The surface covered by this nanobody, on a trypsin-like serine protease from Azospirillum, combines loops with neighbouring strands and helices. It presents exposed backbone, nonpolar side chains and charges of both signs.

Target sequence: MSRQTGKRIVDLVRRTAIGSAVLAGVGACALNGTFEAPSAMPTLAPMLERVLPGVVSIAASGQFSAEEMALIRDPEFRAMLGLPKRMGPEEGRFLVQGSGIVIDALSGSILTTRHLVDGADEITVTLKDARSLPGRIVGTDAAGDIAVIQVEARDLAAVPLGNSDDLRVGDFVVAIGNPFGLAQTATLGIVSGLGARNPTEPDGSFIQTDASINPGNSGGALVTLRGELVGVNDSLIGSSVSNSGIGFAIPIARANRSIDRLLRRNVTRP

Starting nanobody sequence: QVQLVESGGGLVQVGGSLRLSCVVSGSISTNSKMGWYRQAPGKRREMVADINYDGYTNYAGSVKGRFTISRDNAKKTSYLQMNNVKPEDTGVYYCRLNSYGSYWGQGTQVTVSS

All structures and binding changes are computed predictions, not measurements. Residues are numbered sequentially along each chain, without an antibody numbering scheme. Every substitution is in the binder, and each variant is compared with the reference, the best design so far, which is initially the starting sequence.

The status of S29G+Y56S+S99D is a large loss of predicted affinity. In the reference, binder Ser29 grazes target Ile103, Asp104 and Leu161, Tyr56 rests against target Arg50, and the Ser99 backbone hydrogen-bonds to target Asn256. The variant cannot be placed reliably on the target. Losing the aromatic ring or adding a charge could be responsible, but the effects are not separated.

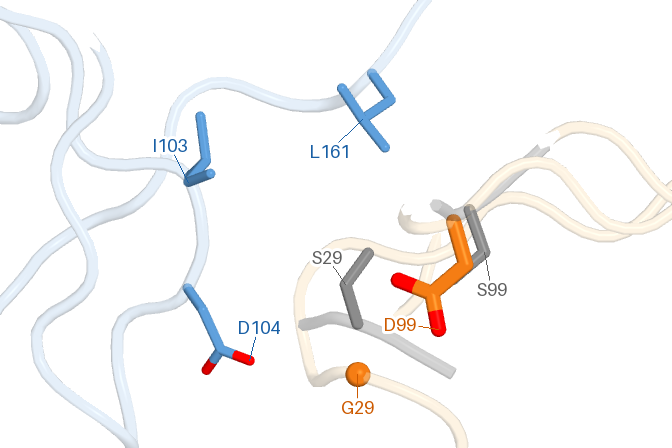
S99D and S29G with target Ile103, Asp104 and Leu161, showing old side chains in gray, new ones in orange and target residues in blue. The close-ups each come from a single predicted structure, whose polar contacts are dashed; some don't hold up in repeat predictions, and the text doesn't count them.

Introduced into CDR1, T30H is a setback for predicted binding. Binder Thr30 hydrogen-bonds to target Asp104 and the Ala105 backbone while lying against Asp104 and Leu106. Histidine keeps only the Leu106 contact, and binder Asn52 and Tyr56 lose their contacts with target Pro160 and Arg50, respectively. In this background, the larger ring may disturb how the binder sits.

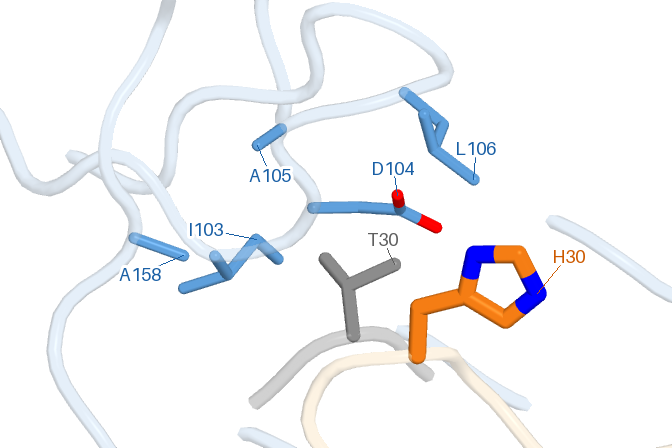
T30H beside target Asp104, Ala105 and Leu106.

With K33I, also in CDR1, modelled binding worsens sharply. Binder Lys33 forms a salt bridge with target Glu228, despite lying near the positive target Arg226. Isoleucine cannot pair with the carboxylate, and no dependable complex emerges, suggesting that the attraction outweighs the nearby repulsion.

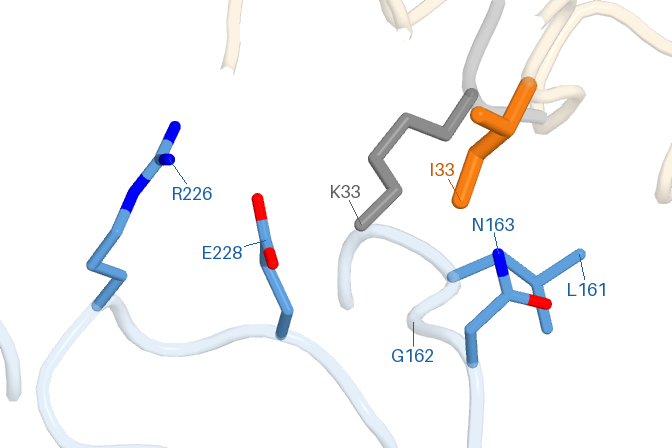
K33I with target Asn163, Arg226 and Glu228.

Binding to the target after S27N is predicted to be about unchanged. Neither serine nor asparagine at this CDR1 position makes a persistent target contact. Binder Asn52 loses its contact with target Pro160 at no evident cost, and the substitution is not carried forward.

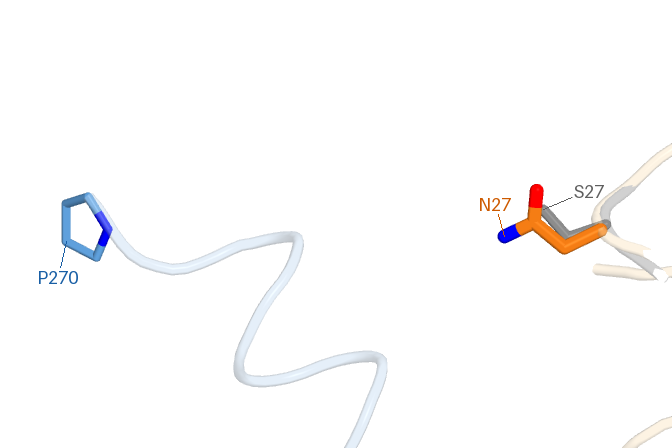
S27N shown with target Pro270.

The binder with S29I is predicted to underperform the reference. Ser29 in CDR1 lightly touches target Ile103, Asp104 and Leu161, whereas isoleucine brushes only Ile103 and Asp104. The added nonpolar bulk finds no firm packing, although such marginal contacts do not clearly explain the loss.

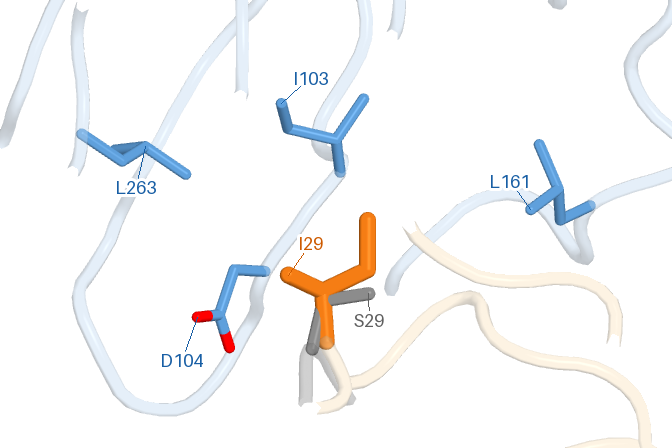
S29I with target Ile103, Asp104 and Leu161.

For D50I+Y56R+Y100K, predicted affinity is greatly diminished. In the reference, CDR2 Asp50 forms a salt bridge with target Arg226, and Tyr56 lies against target Arg50. CDR3 Tyr100 covers target Ile103, Ile259 and Leu263 and hydrogen-bonds to Asp104. The variant has no reliable placement. It removes a charge pair, brings a positive charge toward an arginine and offers lysine to a nonpolar patch, any of which could be costly.

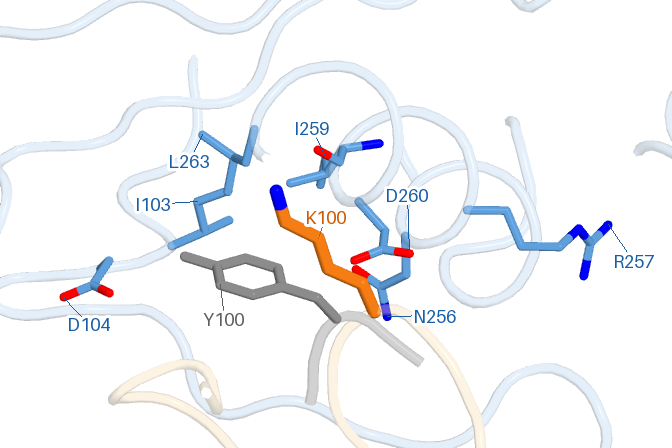
Y100K, with the variant laid onto the earlier design's pose, beside target Ile103, Asp104, Ile259 and Leu263.

Introduced together, T30S+M34L+G55N set predicted binding back. Binder Ser30 preserves threonine's hydrogen bonds to target Asp104 and the Ala105 backbone, along with the Leu106 contact, but no longer packs against Asp104. Binder positions 34 in CDR1 and 55 in CDR2 have no consistent target contact before or after. The missing methyl group may matter, as may indirect effects on loop shape.

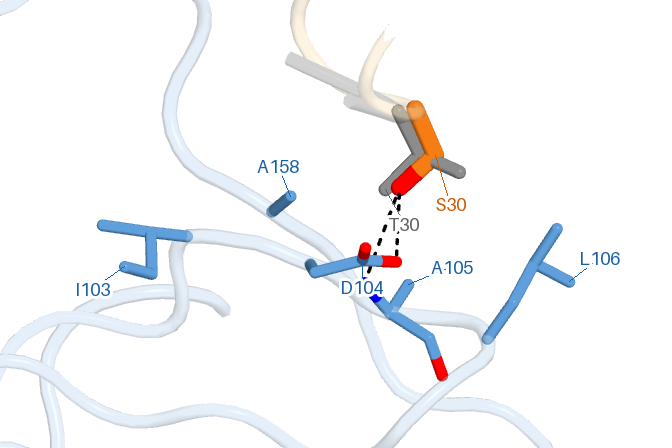
T30S beside target Asp104, Ala105 and Leu106.

In the case of N58S+S99E, computed binding worsens greatly. Binder Asn58 in CDR2 normally leans on target Arg226, and Ser99 in CDR3 reaches target Asn256 through its backbone. The variant's position is too uncertain to assign contacts. An acidic residue at 99 again accompanies a large loss, but again alongside another change. The starting design remains the reference.

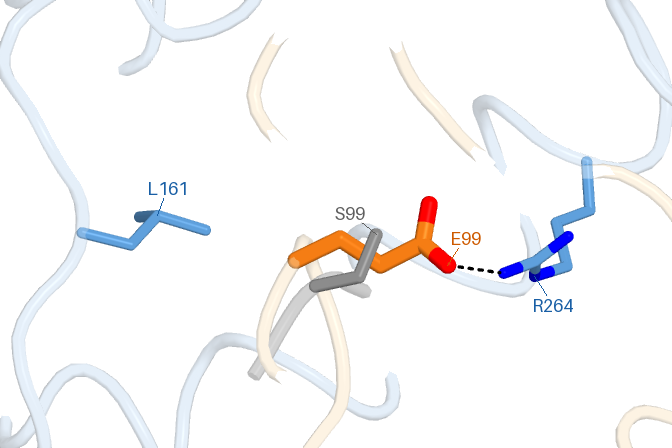
S99E with target Leu161 and Arg264.

Binding after N52L+N98L is predicted to improve. In CDR2, Asn52 contacts only target Pro160, while leucine also reaches Arg226 and Glu228. In CDR3, Leu98 sits against target Leu161, Gly162 and Asn163, which asparagine merely grazes. Binder Asp54 gains a salt bridge with target Arg50 and Tyr56 gains contact with target Arg226, although Asn31 loses its hydrogen bond to the target Ile103 backbone. Fuller nonpolar packing is a plausible cause, with neither leucine separately credited. This variant becomes the reference.

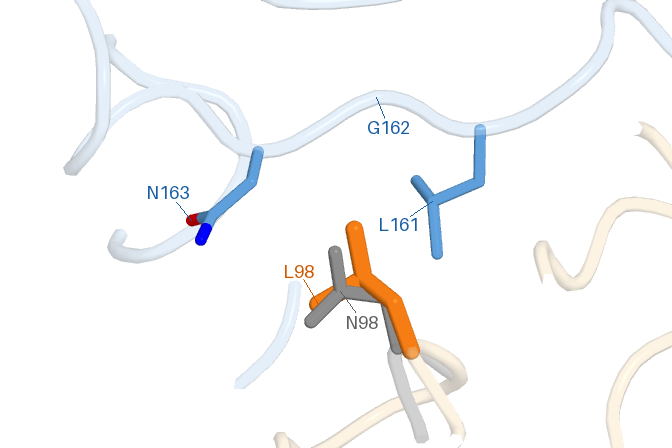
N98L beside target Leu161, Gly162 and Asn163.

The binder with D54E is expected to fall far short of this new reference. Asp54 in CDR2 pairs with target Arg50, but glutamate loses that salt bridge and only skims target Ala158 and Pro160. Binder Tyr56 also leaves target Arg226, while Asn31 regains its bond to the target Ile103 backbone. Since the charge is conserved, side-chain length appears to matter here.

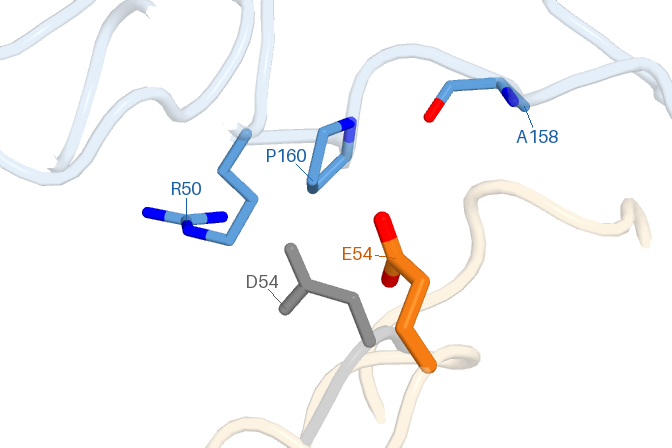
D54E with target Arg50, Ala158 and Pro160.

For T30H+T57E, predicted affinity is roughly retained. Binder His30 gives up threonine's hydrogen bond to the target Ala105 backbone, but in this background it keeps the Asp104 hydrogen bond and lies against both Asp104 and Leu106. CDR2 position 57 only brushes target Arg226 as either threonine or glutamate, forming no salt bridge. The reference is unchanged.

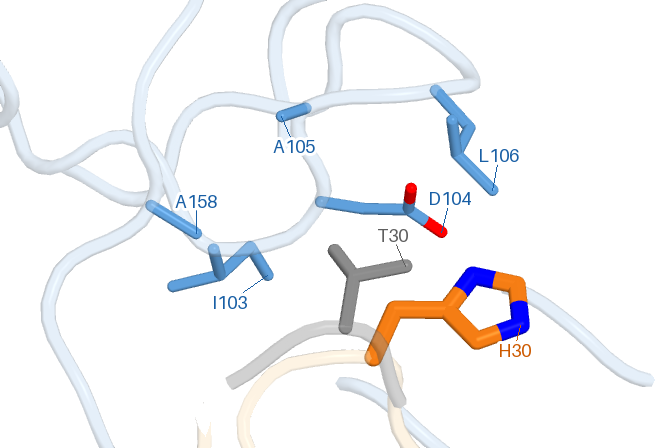
T30H, from T30H+T57E, with target Asp104, Ala105 and Leu106.

Introduced into the same reference, T30H+M34L is a setback for modelled binding. Binder His30 again loses the bond to target Ala105 while engaging Asp104 and Leu106, and neither Met34 nor Leu34 steadily contacts the target. The contacts do not explain the difference from the preceding variant. M34L may act through the nanobody's own packing, but it is not tested alone.

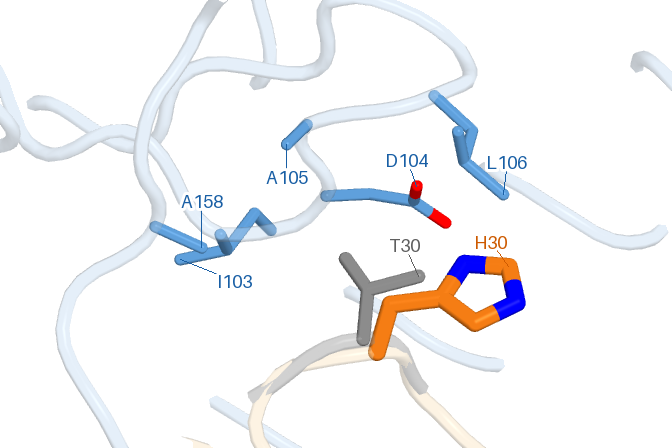
T30H, from T30H+M34L, with target Asp104, Ala105 and Leu106.

With T30H+T57E+S102D, predicted binding improves. Binder His30 makes the same exchange of contacts, and Glu57 lacks even threonine's light touch on target Arg226. In CDR3, Asp102 just reaches target Asn163, where serine has no lasting contact. S102D is the only difference from the neutral T30H+T57E variant, which points to it as the source of the gain in this background, though so faint a contact hardly explains why. All three substitutions enter the reference.

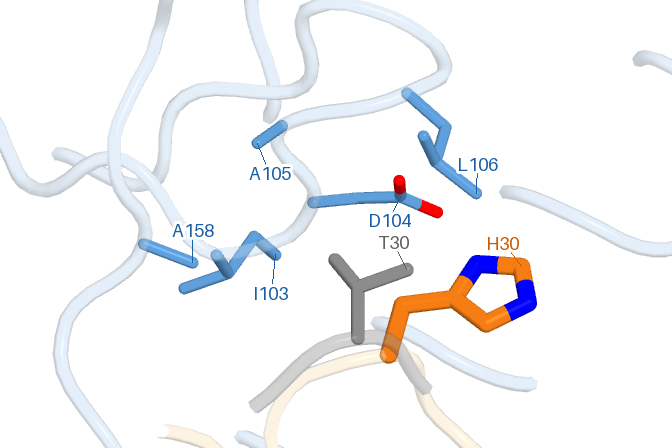
T30H, from T30H+T57E+S102D, with target Asp104, Ala105 and Leu106.

Binding after H30S is predicted to be reduced. Binder Ser30 hydrogen-bonds to target Asp104 and the Ala105 backbone, and binder Tyr100 gains a hydrogen bond to the same aspartate. However, histidine's packing against target Asp104 and Leu106 is lost. The added hydrogen bonds apparently do not compensate, and His30 stays.

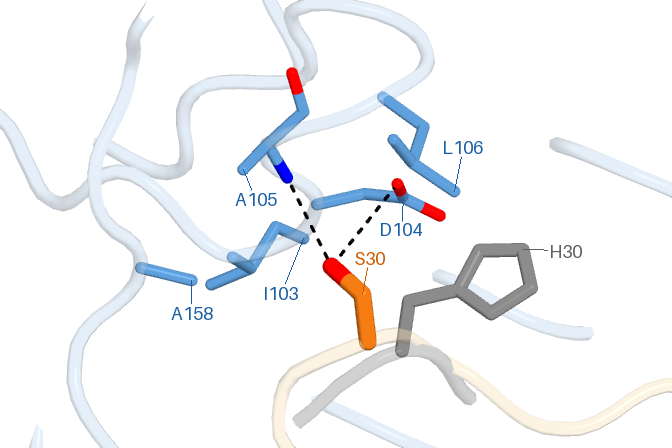
H30S beside target Asp104, Ala105 and Leu106.

The binder with L52K is predicted to underperform the reference by a wide margin. Leu52 in CDR2 rests on target Pro160 and Glu228, whereas the lysine variant yields no trustworthy arrangement. Although Glu228 offers an opposite charge, the cost of burying lysine close to target Arg226 and binder Lys33 may be greater than any attraction.

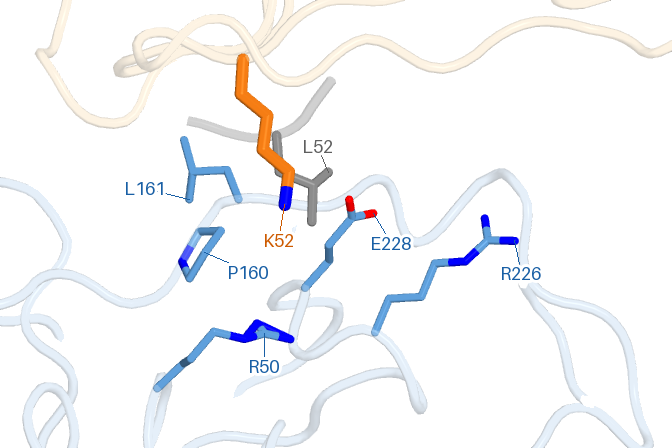
L52K with target Pro160, Arg226 and Glu228.

The status of D50L is greatly diminished predicted affinity. The salt bridge from binder Asp50 to target Arg226 disappears, and the nanobody adopts a different pose in which Leu50 only grazes target Leu263 and Pro270. This single substitution suggests that the charge pair helps orient the binder, consistent with the earlier loss in the variant containing D50I.

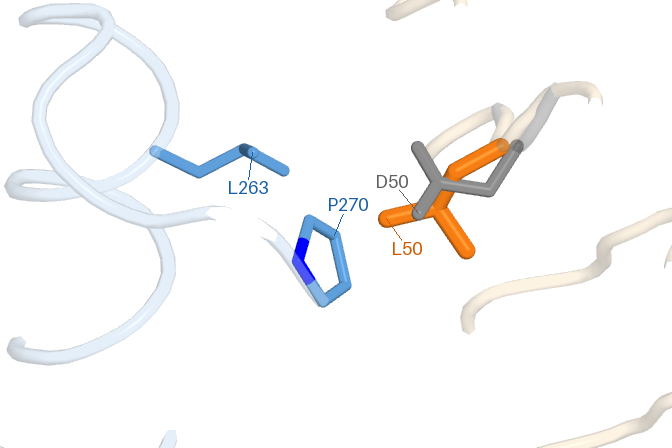
D50L, with the old binder laid onto the new pose, beside target Leu263 and Pro270.

Introduced into CDR3, L98I is an improvement for predicted binding. Binder Leu98 lies against target Leu161, Gly162 and Asn163, while isoleucine keeps only Leu161 and Asn163. The contacts alone do not account for the gain. Branching closer to the backbone may fit this surface better or steady the loop. The substitution is kept.

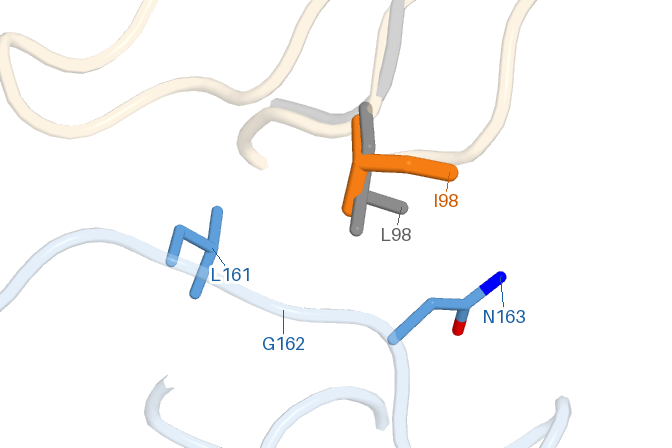
L98I beside target Leu161, Gly162 and Asn163.

The best design overall carries T30H+N52L+T57E+N98I+S102D. Its interface is modelled with confidence, and its predicted binding is far better than that of the starting nanobody.

Final nanobody sequence: QVQLVESGGGLVQVGGSLRLSCVVSGSISHNSKMGWYRQAPGKRREMVADILYDGYENYAGSVKGRFTISRDNAKKTSYLQMNNVKPEDTGVYYCRLISYGDYWGQGTQVTVSS

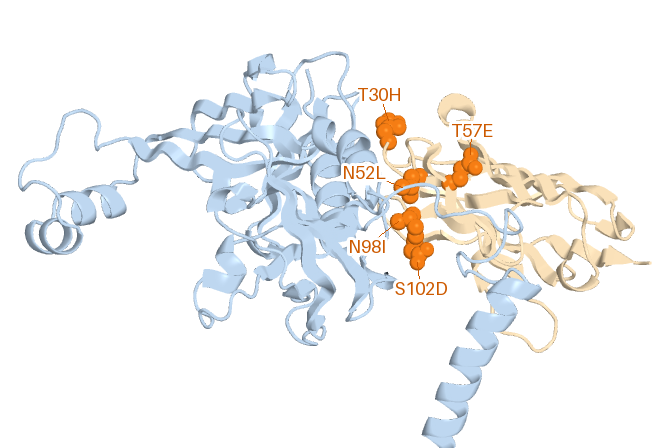
The whole final complex, with the target in pale blue, the binder in pale orange and side chains that differ from the start as orange spheres.

Against this target, the predictions favor accurately placed charges with nonpolar packing beside them. Binder Lys33, Asp50 and Asp54 pair with target Glu228, Arg226 and Arg50, respectively, and each suffers badly from the single replacement tried. Leucine at binder position 52 suits target Pro160, and isoleucine is preferred over leucine at 98, against target Leu161 and Asn163. At binder position 30, the final background favors histidine over serine, with the ring both hydrogen-bonding to target Asp104 and packing against it and Leu106. Binder Asp102 is favored in the company of His30 and Glu57, for unclear reasons.

The rest of the modelled interface uses residues never varied alone. Binder Asn31 hydrogen-bonds to the backbone of target Val159 and Leu161, Tyr56 and Asn58 lie against target Arg226, and Arg96 pairs with target Asp166. The binder's Ser99 backbone bonds to target Asn256, and its Tyr100 ring covers target Ile259, Asp260 and Leu263.

The predictions disfavor nonpolar replacements at binder positions 33 and 50, a longer acid at 54, lysine at 52 and isoleucine at 29. Acidic residues at 99, leucine at 34 and removal of the aromatic rings at 56 and 100 also warrant caution, although that evidence comes only from combined substitutions.